Biochemist: The target is the phosphopantetheine attachment site from Clostridium saccharoperbutylacetonicum.

Target sequence: MKKILNEIIDYLSKVLTAEKIQEDTQLIEENMLDSLGIVSLLTFIETTFGIDLADDDFDINNFSSPLKIAELIHEHSVEMEK

Starting antibody Fv, numbered sequentially along each chain: VH: EVQLVQSGAEVKKPGASVKVSCKASGYTFTYYLMHWVRQAPGQGLEWMGRISPRNGKTNYAQKFQGRVTMTRDTSISTAYMELSRLRSDDTAVYYCARINQGYWGQGTLVTVSS VL: QSVLTQPPSVSEAPRQRVTISCSGSSSNIEVALVHWYQQLPGKAPKLLIYYDDERPAGVSDRFSGSKSGTSASLAISGLQSEDEADYYCAAVDFSLRAWVFGGGTKLTVL

This is the structural model for those sequences.
Amino acid sequence: MKKILNEIIDYLSKVLTAEKIQEDTQLIEENMLDSLGIVSLLTFIETTFGIDLADDDFDINNFSSPLKIAELIHEHSVEMEK
Amino acid sequence: EVQLVQSGAEVKKPGASVKVSCKASGYTFTYYLMHWVRQAPGQGLEWMGRISPRNGKTNYAQKFQGRVTMTRDTSISTAYMELSRLRSDDTAVYYCARINQGYWGQGTLVTVSS
Amino acid sequence: QSVLTQPPSVSEAPRQRVTISCSGSSSNIEVALVHWYQQLPGKAPKLLIYYDDERPAGVSDRFSGSKSGTSASLAISGLQSEDEADYYCAAVDFSLRAWVFGGGTKLTVL
């Protein structure tokens, strides 16, 4: 999970160049992700981790912070191993 | 210390199939997509498709749709790519890769000759 | 046919600087982060630049990346004979929802 979190922080730090990104950065409340930013993040998650968050499971709360995003990715990965 | 180790070179006749394996180590296999990329002699890199190891879901490049099958076995952290109805222009080095992170297998040469 | 366009070859003298271009579109380079791969003869590609301009650990600062609009560029300064290789740009294409590569550029150090 730390590896996933670091990859999410690295990605967001690059695309949101004006901001210091930490695990608890409030991406939605601070209006850091517009609609293009969300599409970019969804595409990054899909093409890196293979998780399609766009359709049935879209919930803006899943994107509230880098930690929330990493937890979601981890949960999808762990559940399949059972 | 991520490693992707592929099966050995293959020689096939036109019309046959080939299945290349890619064993992953040094990371959690189910976290990341596995991509397959090929390179014909003297040519560039060509993306073939990807598989999610966690659920087996695949996405293939249109060019290979109907001829490629990607699978995995999570119990041995291994991904597979099978290409059917081989023809001479399928002669290439086939790579498994985590493209975003820059981890590549050593490549598997598949030669298709009559 | 590659989605991203690169010159087939470039050449330059030792210790000089060369740039390798990568032309894409609004569905890839303009909106996605660009990677550059170095491929030595007989070897697997090696990640040289990621996220437009970042260098992995162990990659010399003689290599730098940049991006403007739908084009990306790899610059190599202080050219050395061991820089002779094929260089590929790569990015996710948002329309295809897949990775795309440039056709590759063969660098010769004369």
């Amino acid at each position: 999970m730390k590896k996933i979190l670091n990859e999410i922080i690295d990605y967001l730090s690059k695309v949101l160049t004006a901001e210091k990104i930490q695990e608890d950065t409030q991406l939605i409340e601070e209006n850091m992700l517009d609609s293009l930013g969300i599409v970019s993040l969804l595409t990054f998650i899909e093409t890196t981790f293979g998780i399609d968050l766009a359709d049935d499971d879209f919930d803006i709360n899943n994107f509230s912070s880098p930690l929330k995003i990493a937890e979601l990715i981890h949960e999808h990965s762990v559940e399949m191993e059972k | 210390e991520v490693q992707l180790v592929q099966s050995g070179a293959e020689v096939k006749k036109p019309g046959a199939s080939v299945k290349v394996s890619c064993k992953a180590s040094g990371y959690t296999f189910t976290y990341y997509l596995m991509h397959w990329v090929r390179q014909a002699p003297g040519q560039g890199l060509e993306w073939m498709g990807r598989i999610s190891p966690r659920n087996g879901k695949t996405n293939y490049a249109q060019k290979f749709q109907g001829r490629v099958t990607m699978t995995r076995d999570t119990s041995i952290s291994t991904a597979y790519m099978e290409l059917s109805r081989l023809r001479s222009d399928d002669t290439a080095v086939y790579y498994c890769a985590r493209i975003n992170q820059g981890y590549w297998g050593q490549g598997t040469l598949v030669t298709v000759s009559s | 046919q590659s989605v991203l366009t690169q010159p087939p070859s470039v050449s330059e003298a030792p210790r000089q600087r060369v740039t390798i271009s990568c032309s894409g579109s609004s569905s890839n380079i303009e909106v996605a982060l660009v990677h550059w791969y170095q491929q030595l003869p007989g070897k697997a590609p090696k990640l040289l630049i990621y996220y437009d301009d970042e260098r992995p650990a162990g990659v010399s600062d003689r290599f730098s990346g940049s991006k403007s609009g739908t084009s990306a560029s790899l610059a190599i300064s202080g050219l050395q004979s061991e820089d002779e290789a094929d260089y590929y740009c790569a990015a996710v294409d948002f329309s295809l929802r897949a990775w795309v590569f440039g056709g590759g550029t063969k660098l010769t150090v004369l």

Structural biologist: Every structure and binding change here is computed, not measured, and reflects how a predictive model rates each mutant's interface.

Biochemist: What happens with heavy-chain Y31H and light-chain F94M?

Structural biologist: The pair scores far below the starting design. Heavy-chain Tyr31, in CDR-H1, touches target Ile4 and Ser77 and hydrogen-bonds to His74, while light-chain Phe94, in CDR-L3, rests against target Ser40 and Thr43. The mutant cannot be placed reliably, so its contacts are unknown.

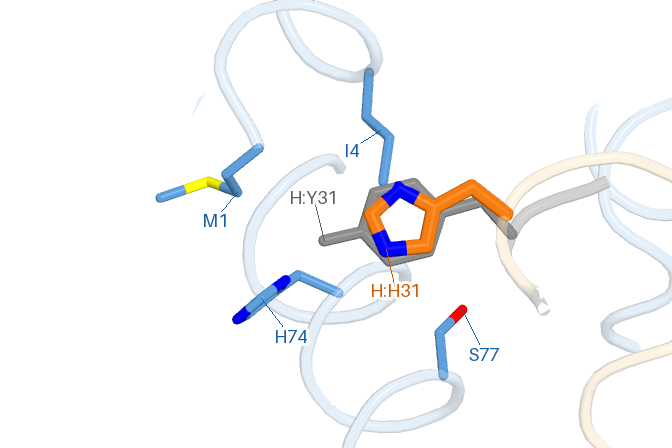
Heavy-chain Y31H overlaid on the earlier pose near target Ile4, His74 and Ser77, with the old side chain gray, the new one orange and target residues blue. Only one of the repeated predictions is pictured each time, with dashes for its possible hydrogen bonds; the discussion ignores those that don't recur across predictions.

Biochemist: And heavy-chain H35F with R50G?

Structural biologist: The calculation strongly disfavors them. His35 in CDR-H1 only grazes target Thr47, but Arg50 in CDR-H2 forms a salt bridge with target Glu46. Glycine cannot supply that charge, which may matter, though no dependable complex emerges to check.

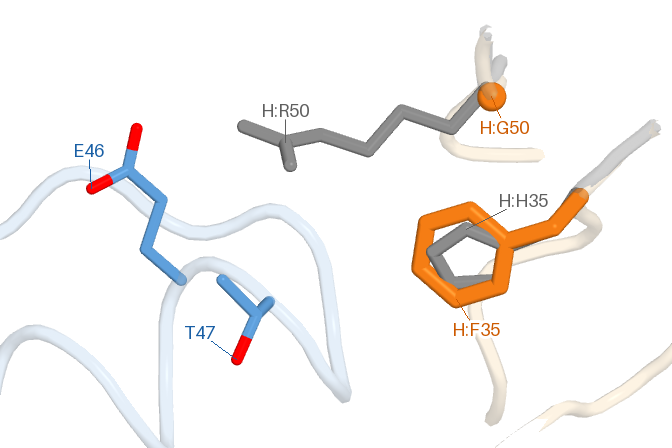
Heavy-chain R50G and H35F overlaid on the earlier pose near target Glu46 and Thr47.

Biochemist: What about heavy-chain L33P and R50N?

Structural biologist: They are predicted to weaken binding greatly, leaving the pose uncertain. Leu33 in CDR-H1 lies along target Thr47 to Gly50 and makes a backbone hydrogen bond with Thr48. Proline lacks an amide hydrogen and constrains the backbone, so it could disrupt that pairing. Asparagine also forfeits the salt bridge to target Glu46.

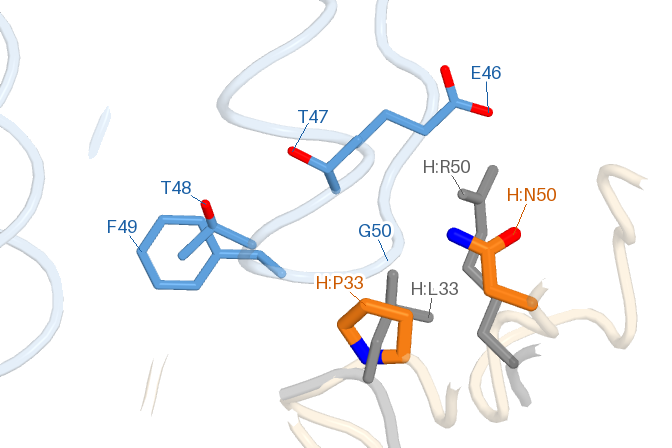
Heavy-chain L33P and R50N beside target Glu46 to Gly50.

Biochemist: How do heavy-chain R54L and light-chain F94N fare?

Structural biologist: They score level with the starting design. In CDR-H2, Leu54 loses arginine's hydrogen bond to the target Gly50 backbone but still touches Ile51, Ser77 and Met80. Light-chain Asn94 hydrogen-bonds to target Ser40 and stays against Thr43. Heavy-chain Tyr31 and Ser52 gain hydrogen bonds to target Gly50, while Gln101 loses its bond to target Glu7. Gains and losses may cancel, and neither substitution is kept.

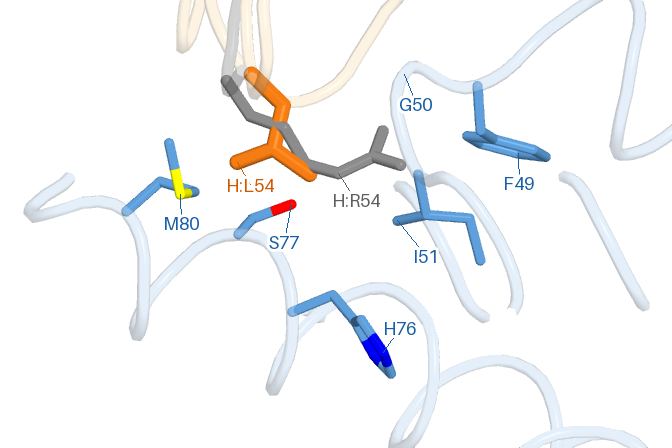
Heavy-chain R54L near target Gly50, Ile51, Ser77 and Met80.

Biochemist: Take heavy-chain S52N with light-chain Y51L.

Structural biologist: That mutant underperforms badly in silico, with no trustworthy placement. Heavy-chain Ser52 just brushes target Gly50, whereas light-chain Tyr51, in CDR-L2, lies against the helix bearing target Asp10, Tyr11 and Lys14. Leucine may cover that surface poorly, or asparagine may crowd CDR-H2.

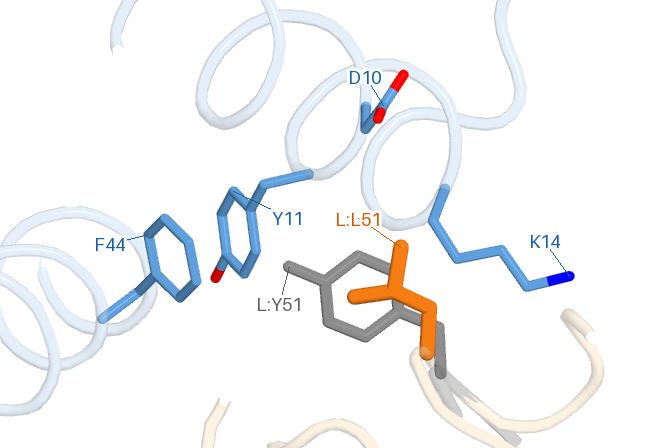
Light-chain Y51L near target Asp10, Tyr11 and Lys14.

Biochemist: What do light-chain V31T and D53I do?

Structural biologist: Predicted binding weakens sharply. Val31 in CDR-L1 has only glancing contact with target Ser40, and Asp53 in CDR-L2 forms a salt bridge with target Lys14. Isoleucine offers that lysine no polar partner, a possible cost, but the mutant's pose is unresolved.

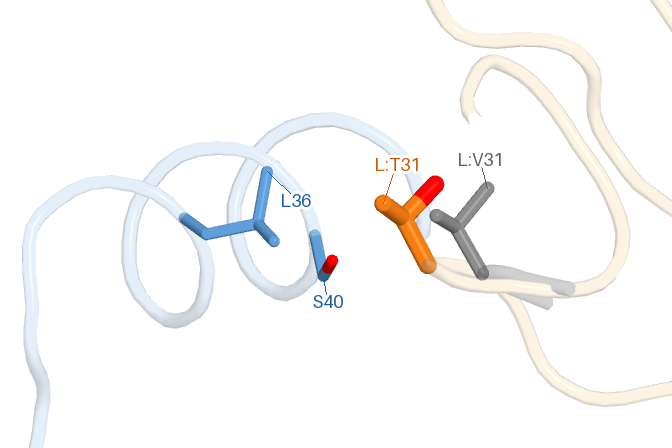
Light-chain V31T beside target Leu36 and Ser40.

Biochemist: And heavy-chain T30N with light-chain F94L?

Structural biologist: This pair outperforms the starting design in silico and becomes the current lead. Heavy-chain Thr30, in CDR-H1, hydrogen-bonds to target Glu81; Asn30 instead bonds to the Ser77 backbone and touches both residues. Light-chain Leu94 preserves the contacts with target Ser40 and Thr43, and light-chain Val31 now reaches target Leu36, although heavy-chain Gln101 loses its bond to target Glu7. The smaller leucine may let the light chain settle closer, but either substitution could account for the gain.

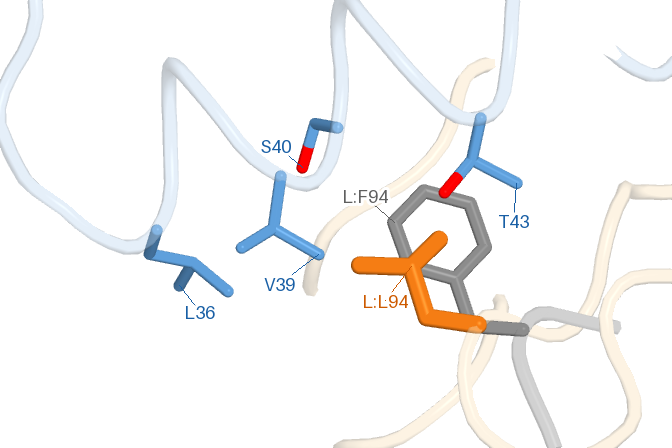
Light-chain F94L near target Leu36, Val39, Ser40 and Thr43.

Biochemist: From that lead, what about heavy-chain Y32F and light-chain L94K?

Structural biologist: They score far below it. Heavy-chain Tyr32, in CDR-H1, touches target Phe49 and hydrogen-bonds to Glu7, and phenylalanine lacks its hydroxyl. Light-chain Lys94 brings a charge to a site facing uncharged target Ser40 and Thr43. Either could hurt; the modelled complex is too uncertain to say.

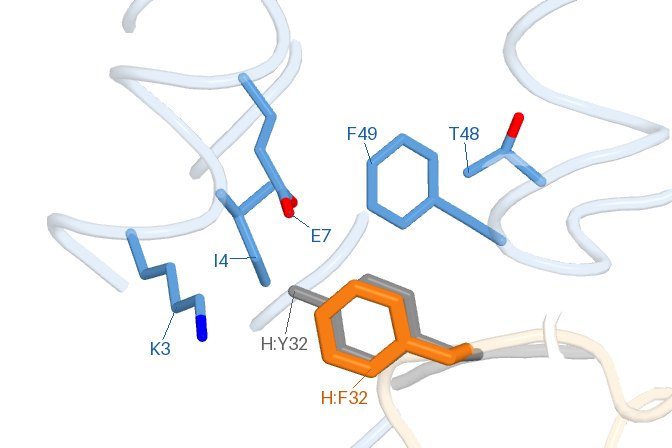
Heavy-chain Y32F overlaid on the earlier pose near target Ile4, Glu7 and Phe49.

Biochemist: How about heavy-chain Y31L with light-chain D53N?

Structural biologist: The calculation disfavors them heavily. Heavy-chain Leu31 touches target Ile4 and Phe49 but gives up tyrosine's Ser77 contact and His74 hydrogen bond. Neighboring Asn30 also loses its packing against target Ser77. Light-chain Asn53 trades the salt bridge with target Lys14 for a hydrogen bond. New contacts from heavy-chain Tyr32 and Arg54 apparently fail to compensate.

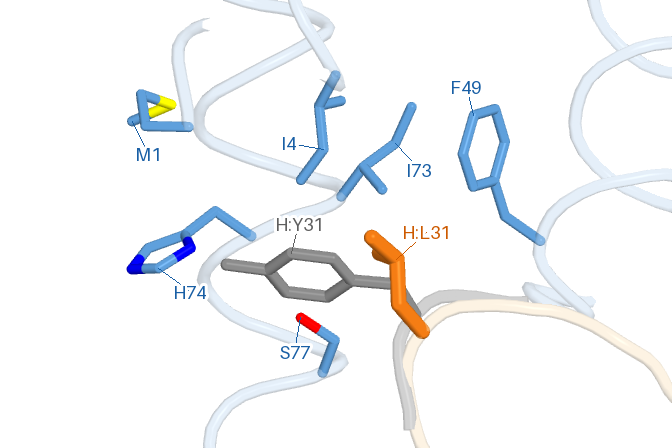
Heavy-chain Y31L near target Ile4, Phe49, His74 and Ser77.

Biochemist: What comes of heavy-chain L33A and R54K?

Structural biologist: They are predicted to strengthen binding, and both join the current lead. Ala33 sheds leucine's side-chain contacts but retains the backbone hydrogen bond with target Thr48. Arg54, which in the previous lead touches target Ile51, His76 and Met80 and pairs with Asp56, gives way to a lysine that hydrogen-bonds to His76 and touches Ser77.

Heavy-chain His35 and Arg50 now sit against target Thr47, while heavy-chain Asn30 leaves target Glu81. Less bulk at position 33 may allow a closer approach, though neither substitution appears alone.

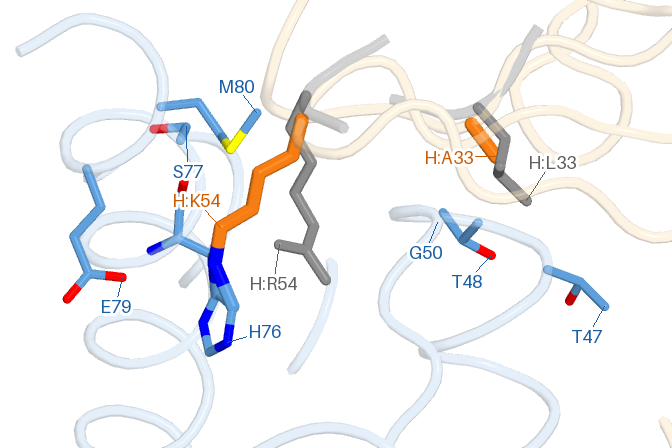
Heavy-chain R54K and L33A near target Thr47, Thr48, His76 and Ser77.

Biochemist: And heavy-chain N100G with light-chain L94D?

Structural biologist: They fall far below the current lead in the calculation, without a credible pose. Heavy-chain Asn100, in CDR-H3, only skims target Phe44 and Thr48, but glycine could loosen the loop. Light-chain Asp94 may carry a poorly compensated charge where leucine meets target Ser40 and Thr43.

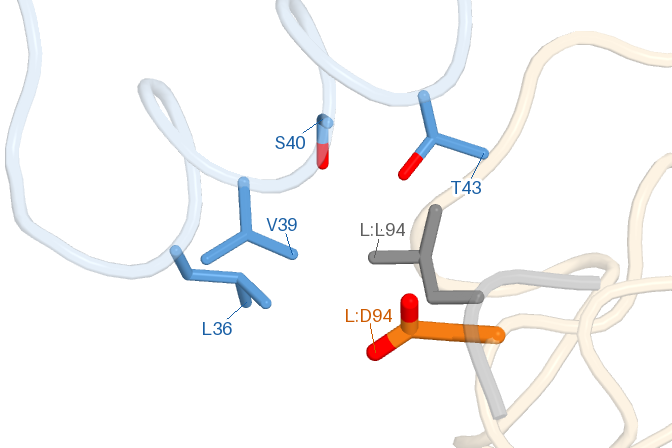
Light-chain L94D overlaid on the earlier pose near target Ser40 and Thr43.

Biochemist: What about heavy-chain Y31K and Q101R?

Structural biologist: In silico, they underperform by a wide margin. Lysine removes the Tyr31 ring that lies against target Ile4, His74 and Ser77. Gln101 in CDR-H3 has only marginal contact with target Glu7 and Thr48, and the uncertain placement leaves open whether arginine could reach the glutamate.

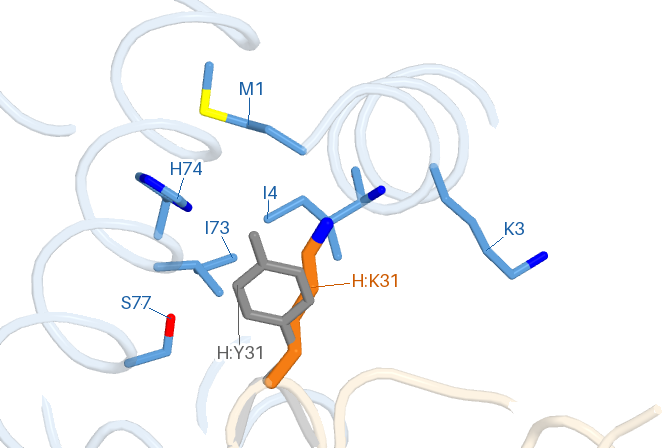
Heavy-chain Y31K overlaid on the earlier pose near target Ile4, His74 and Ser77.

Biochemist: And heavy-chain Y31K with Q101I?

Structural biologist: This also scores far below the current lead, with no reliable pose. The result is similar whether position 101 is charged or hydrophobic, which casts suspicion on the shared Lys31, although losing Gln101 could matter in both.

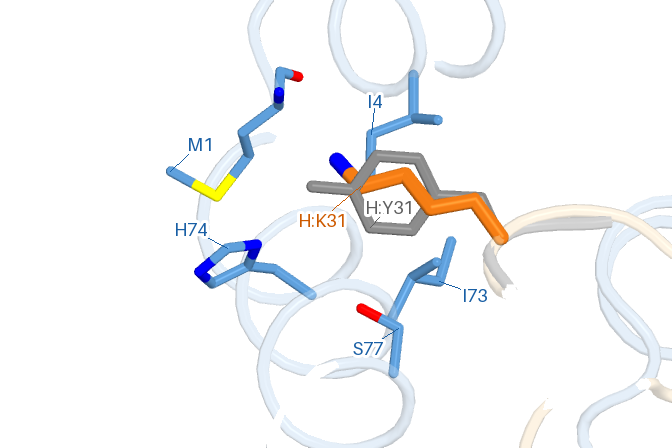
Heavy-chain Y31K, from the Q101I pairing, overlaid on the earlier pose near target Ile4, Ile73 and His74.

Biochemist: How do light-chain V31L and D53N compare?

Structural biologist: Predicted binding is essentially unchanged, so the current lead stays. Leu31 maintains valine's contact with target Leu36 and adds a backbone hydrogen bond with Ser40. Asn53 again hydrogen-bonds to target Lys14 in place of the salt bridge. A neutral polar partner seems tolerable here, suggesting that heavy-chain Y31L was the larger problem in the earlier D53N mutant.

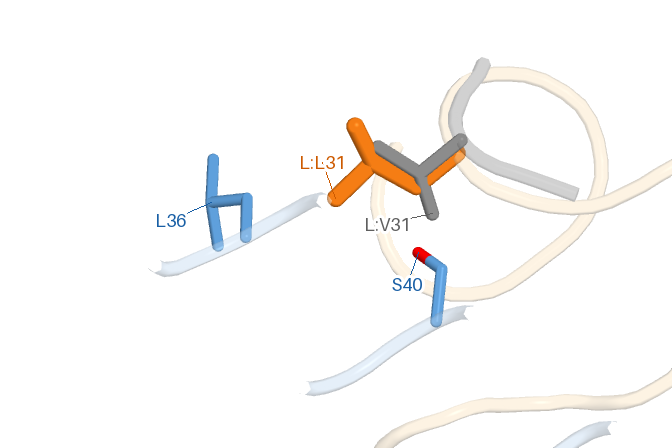
Light-chain V31L beside target Leu36 and Ser40.

Biochemist: What happens with heavy-chain Y32K and R98H?

Structural biologist: The pair is strongly disfavored by the calculation. Lys32 forms a salt bridge with target Glu7 but loses tyrosine's contacts with Ile4 and Phe49. In CDR-H3, Arg98 grazes target Glu7, whereas His98 makes no consistent contact. Heavy-chain Asn30 and Tyr31 also lose packing against target Ser77 and His74, respectively. A charge pair seems a poor exchange for the ring's hydrophobic coverage.

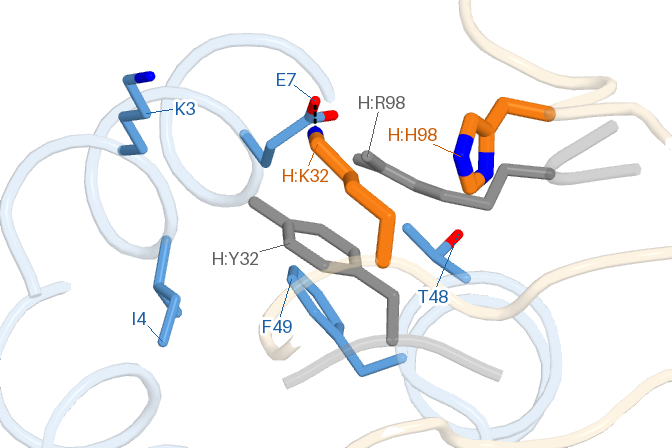
Heavy-chain Y32K and R98H near target Ile4, Glu7 and Phe49.

Biochemist: And heavy-chain Y31T with K57R?

Structural biologist: A large loss of binding is predicted, and the mutant's position is unclear. Threonine is probably too short to span target Ile4, His74 and Ser77 as Tyr31 does. Lys57 in CDR-H2 forms a salt bridge with target Asp52; arginine preserves the charge, though its shape might fit differently.

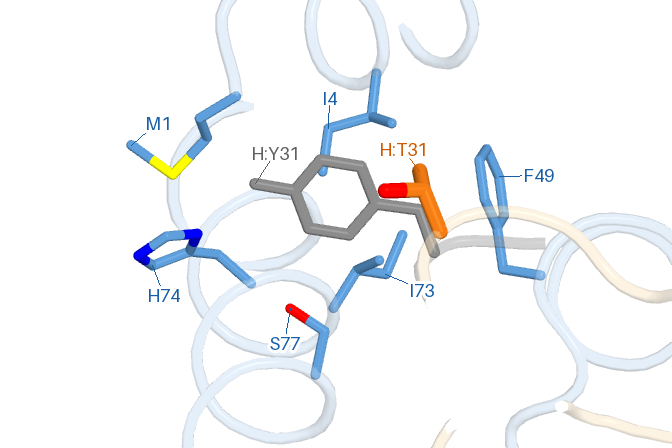
Heavy-chain Y31T overlaid on the earlier pose near target Ile4, His74 and Ser77.

Biochemist: What about heavy-chain Y31F and light-chain Y51K?

Structural biologist: They score far below the current lead. Heavy-chain Phe31 retains the ring contacts but loses the hydrogen bond to target His74, and heavy-chain Asn30 lets go of target Ser77. Light-chain Lys51 loses target Asp10 and Tyr11, touching only the like-charged Lys14. Both changes plausibly contribute, despite heavy-chain Gln101 regaining its bond to target Glu7.

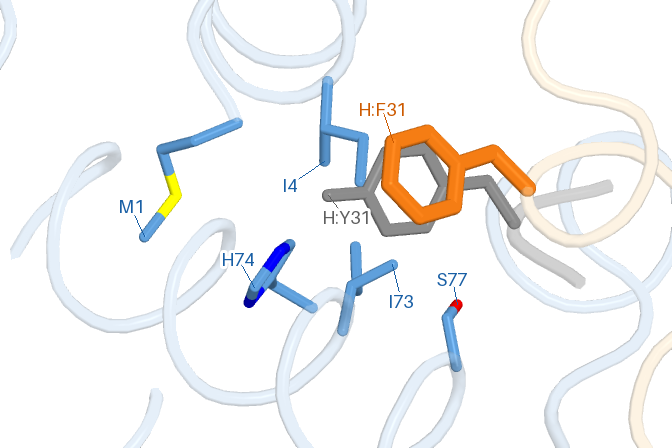
Heavy-chain Y31F near target Ile4, His74 and Ser77.

Biochemist: Which design comes out best overall?

Structural biologist: The one carrying heavy-chain T30N, L33A and R54K with light-chain F94L. It scores far above the start, and its interface is confidently predicted.

Final sequence: VH: EVQLVQSGAEVKKPGASVKVSCKASGYTFNYYAMHWVRQAPGQGLEWMGRISPKNGKTNYAQKFQGRVTMTRDTSISTAYMELSRLRSDDTAVYYCARINQGYWGQGTLVTVSS VL: QSVLTQPPSVSEAPRQRVTISCSGSSSNIEVALVHWYQQLPGKAPKLLIYYDDERPAGVSDRFSGSKSGTSASLAISGLQSEDEADYYCAAVDLSLRAWVFGGGTKLTVL

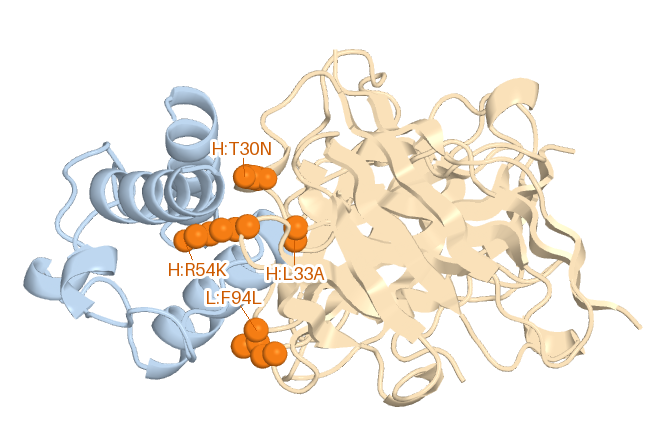
The final complex, with the target pale blue, the binder pale orange and side chains differing from the start as orange spheres.

Biochemist: So what does this target want from a binder?

Structural biologist: The predictions favor tyrosines at heavy-chain 31 and 32, covering target Ile4 and Phe49 while hydrogen-bonding to His74 and Glu7, and at light-chain 51, against target Asp10, Tyr11 and Lys14. Heavy-chain 33 needs a backbone able to pair with target Thr48, for which alanine suffices. Heavy-chain Asn30 and Lys54 suit the helix at target His76 and Ser77, and light-chain Leu94 fits against target Ser40 and Thr43.

The favored design also matches charges: heavy-chain Arg50 and Lys57 and light-chain Arg97 meet target Glu46 and Asp52, while light-chain Asp53 and Glu54 meet target Lys14, with asparagine apparently acceptable at 53.

The calculations argue against replacing those tyrosines or heavy-chain Arg50, and against proline at heavy-chain 33, isoleucine at light-chain 53 or a charge at light-chain 94. Because the substitutions all come in pairs, these single-position preferences remain inferences.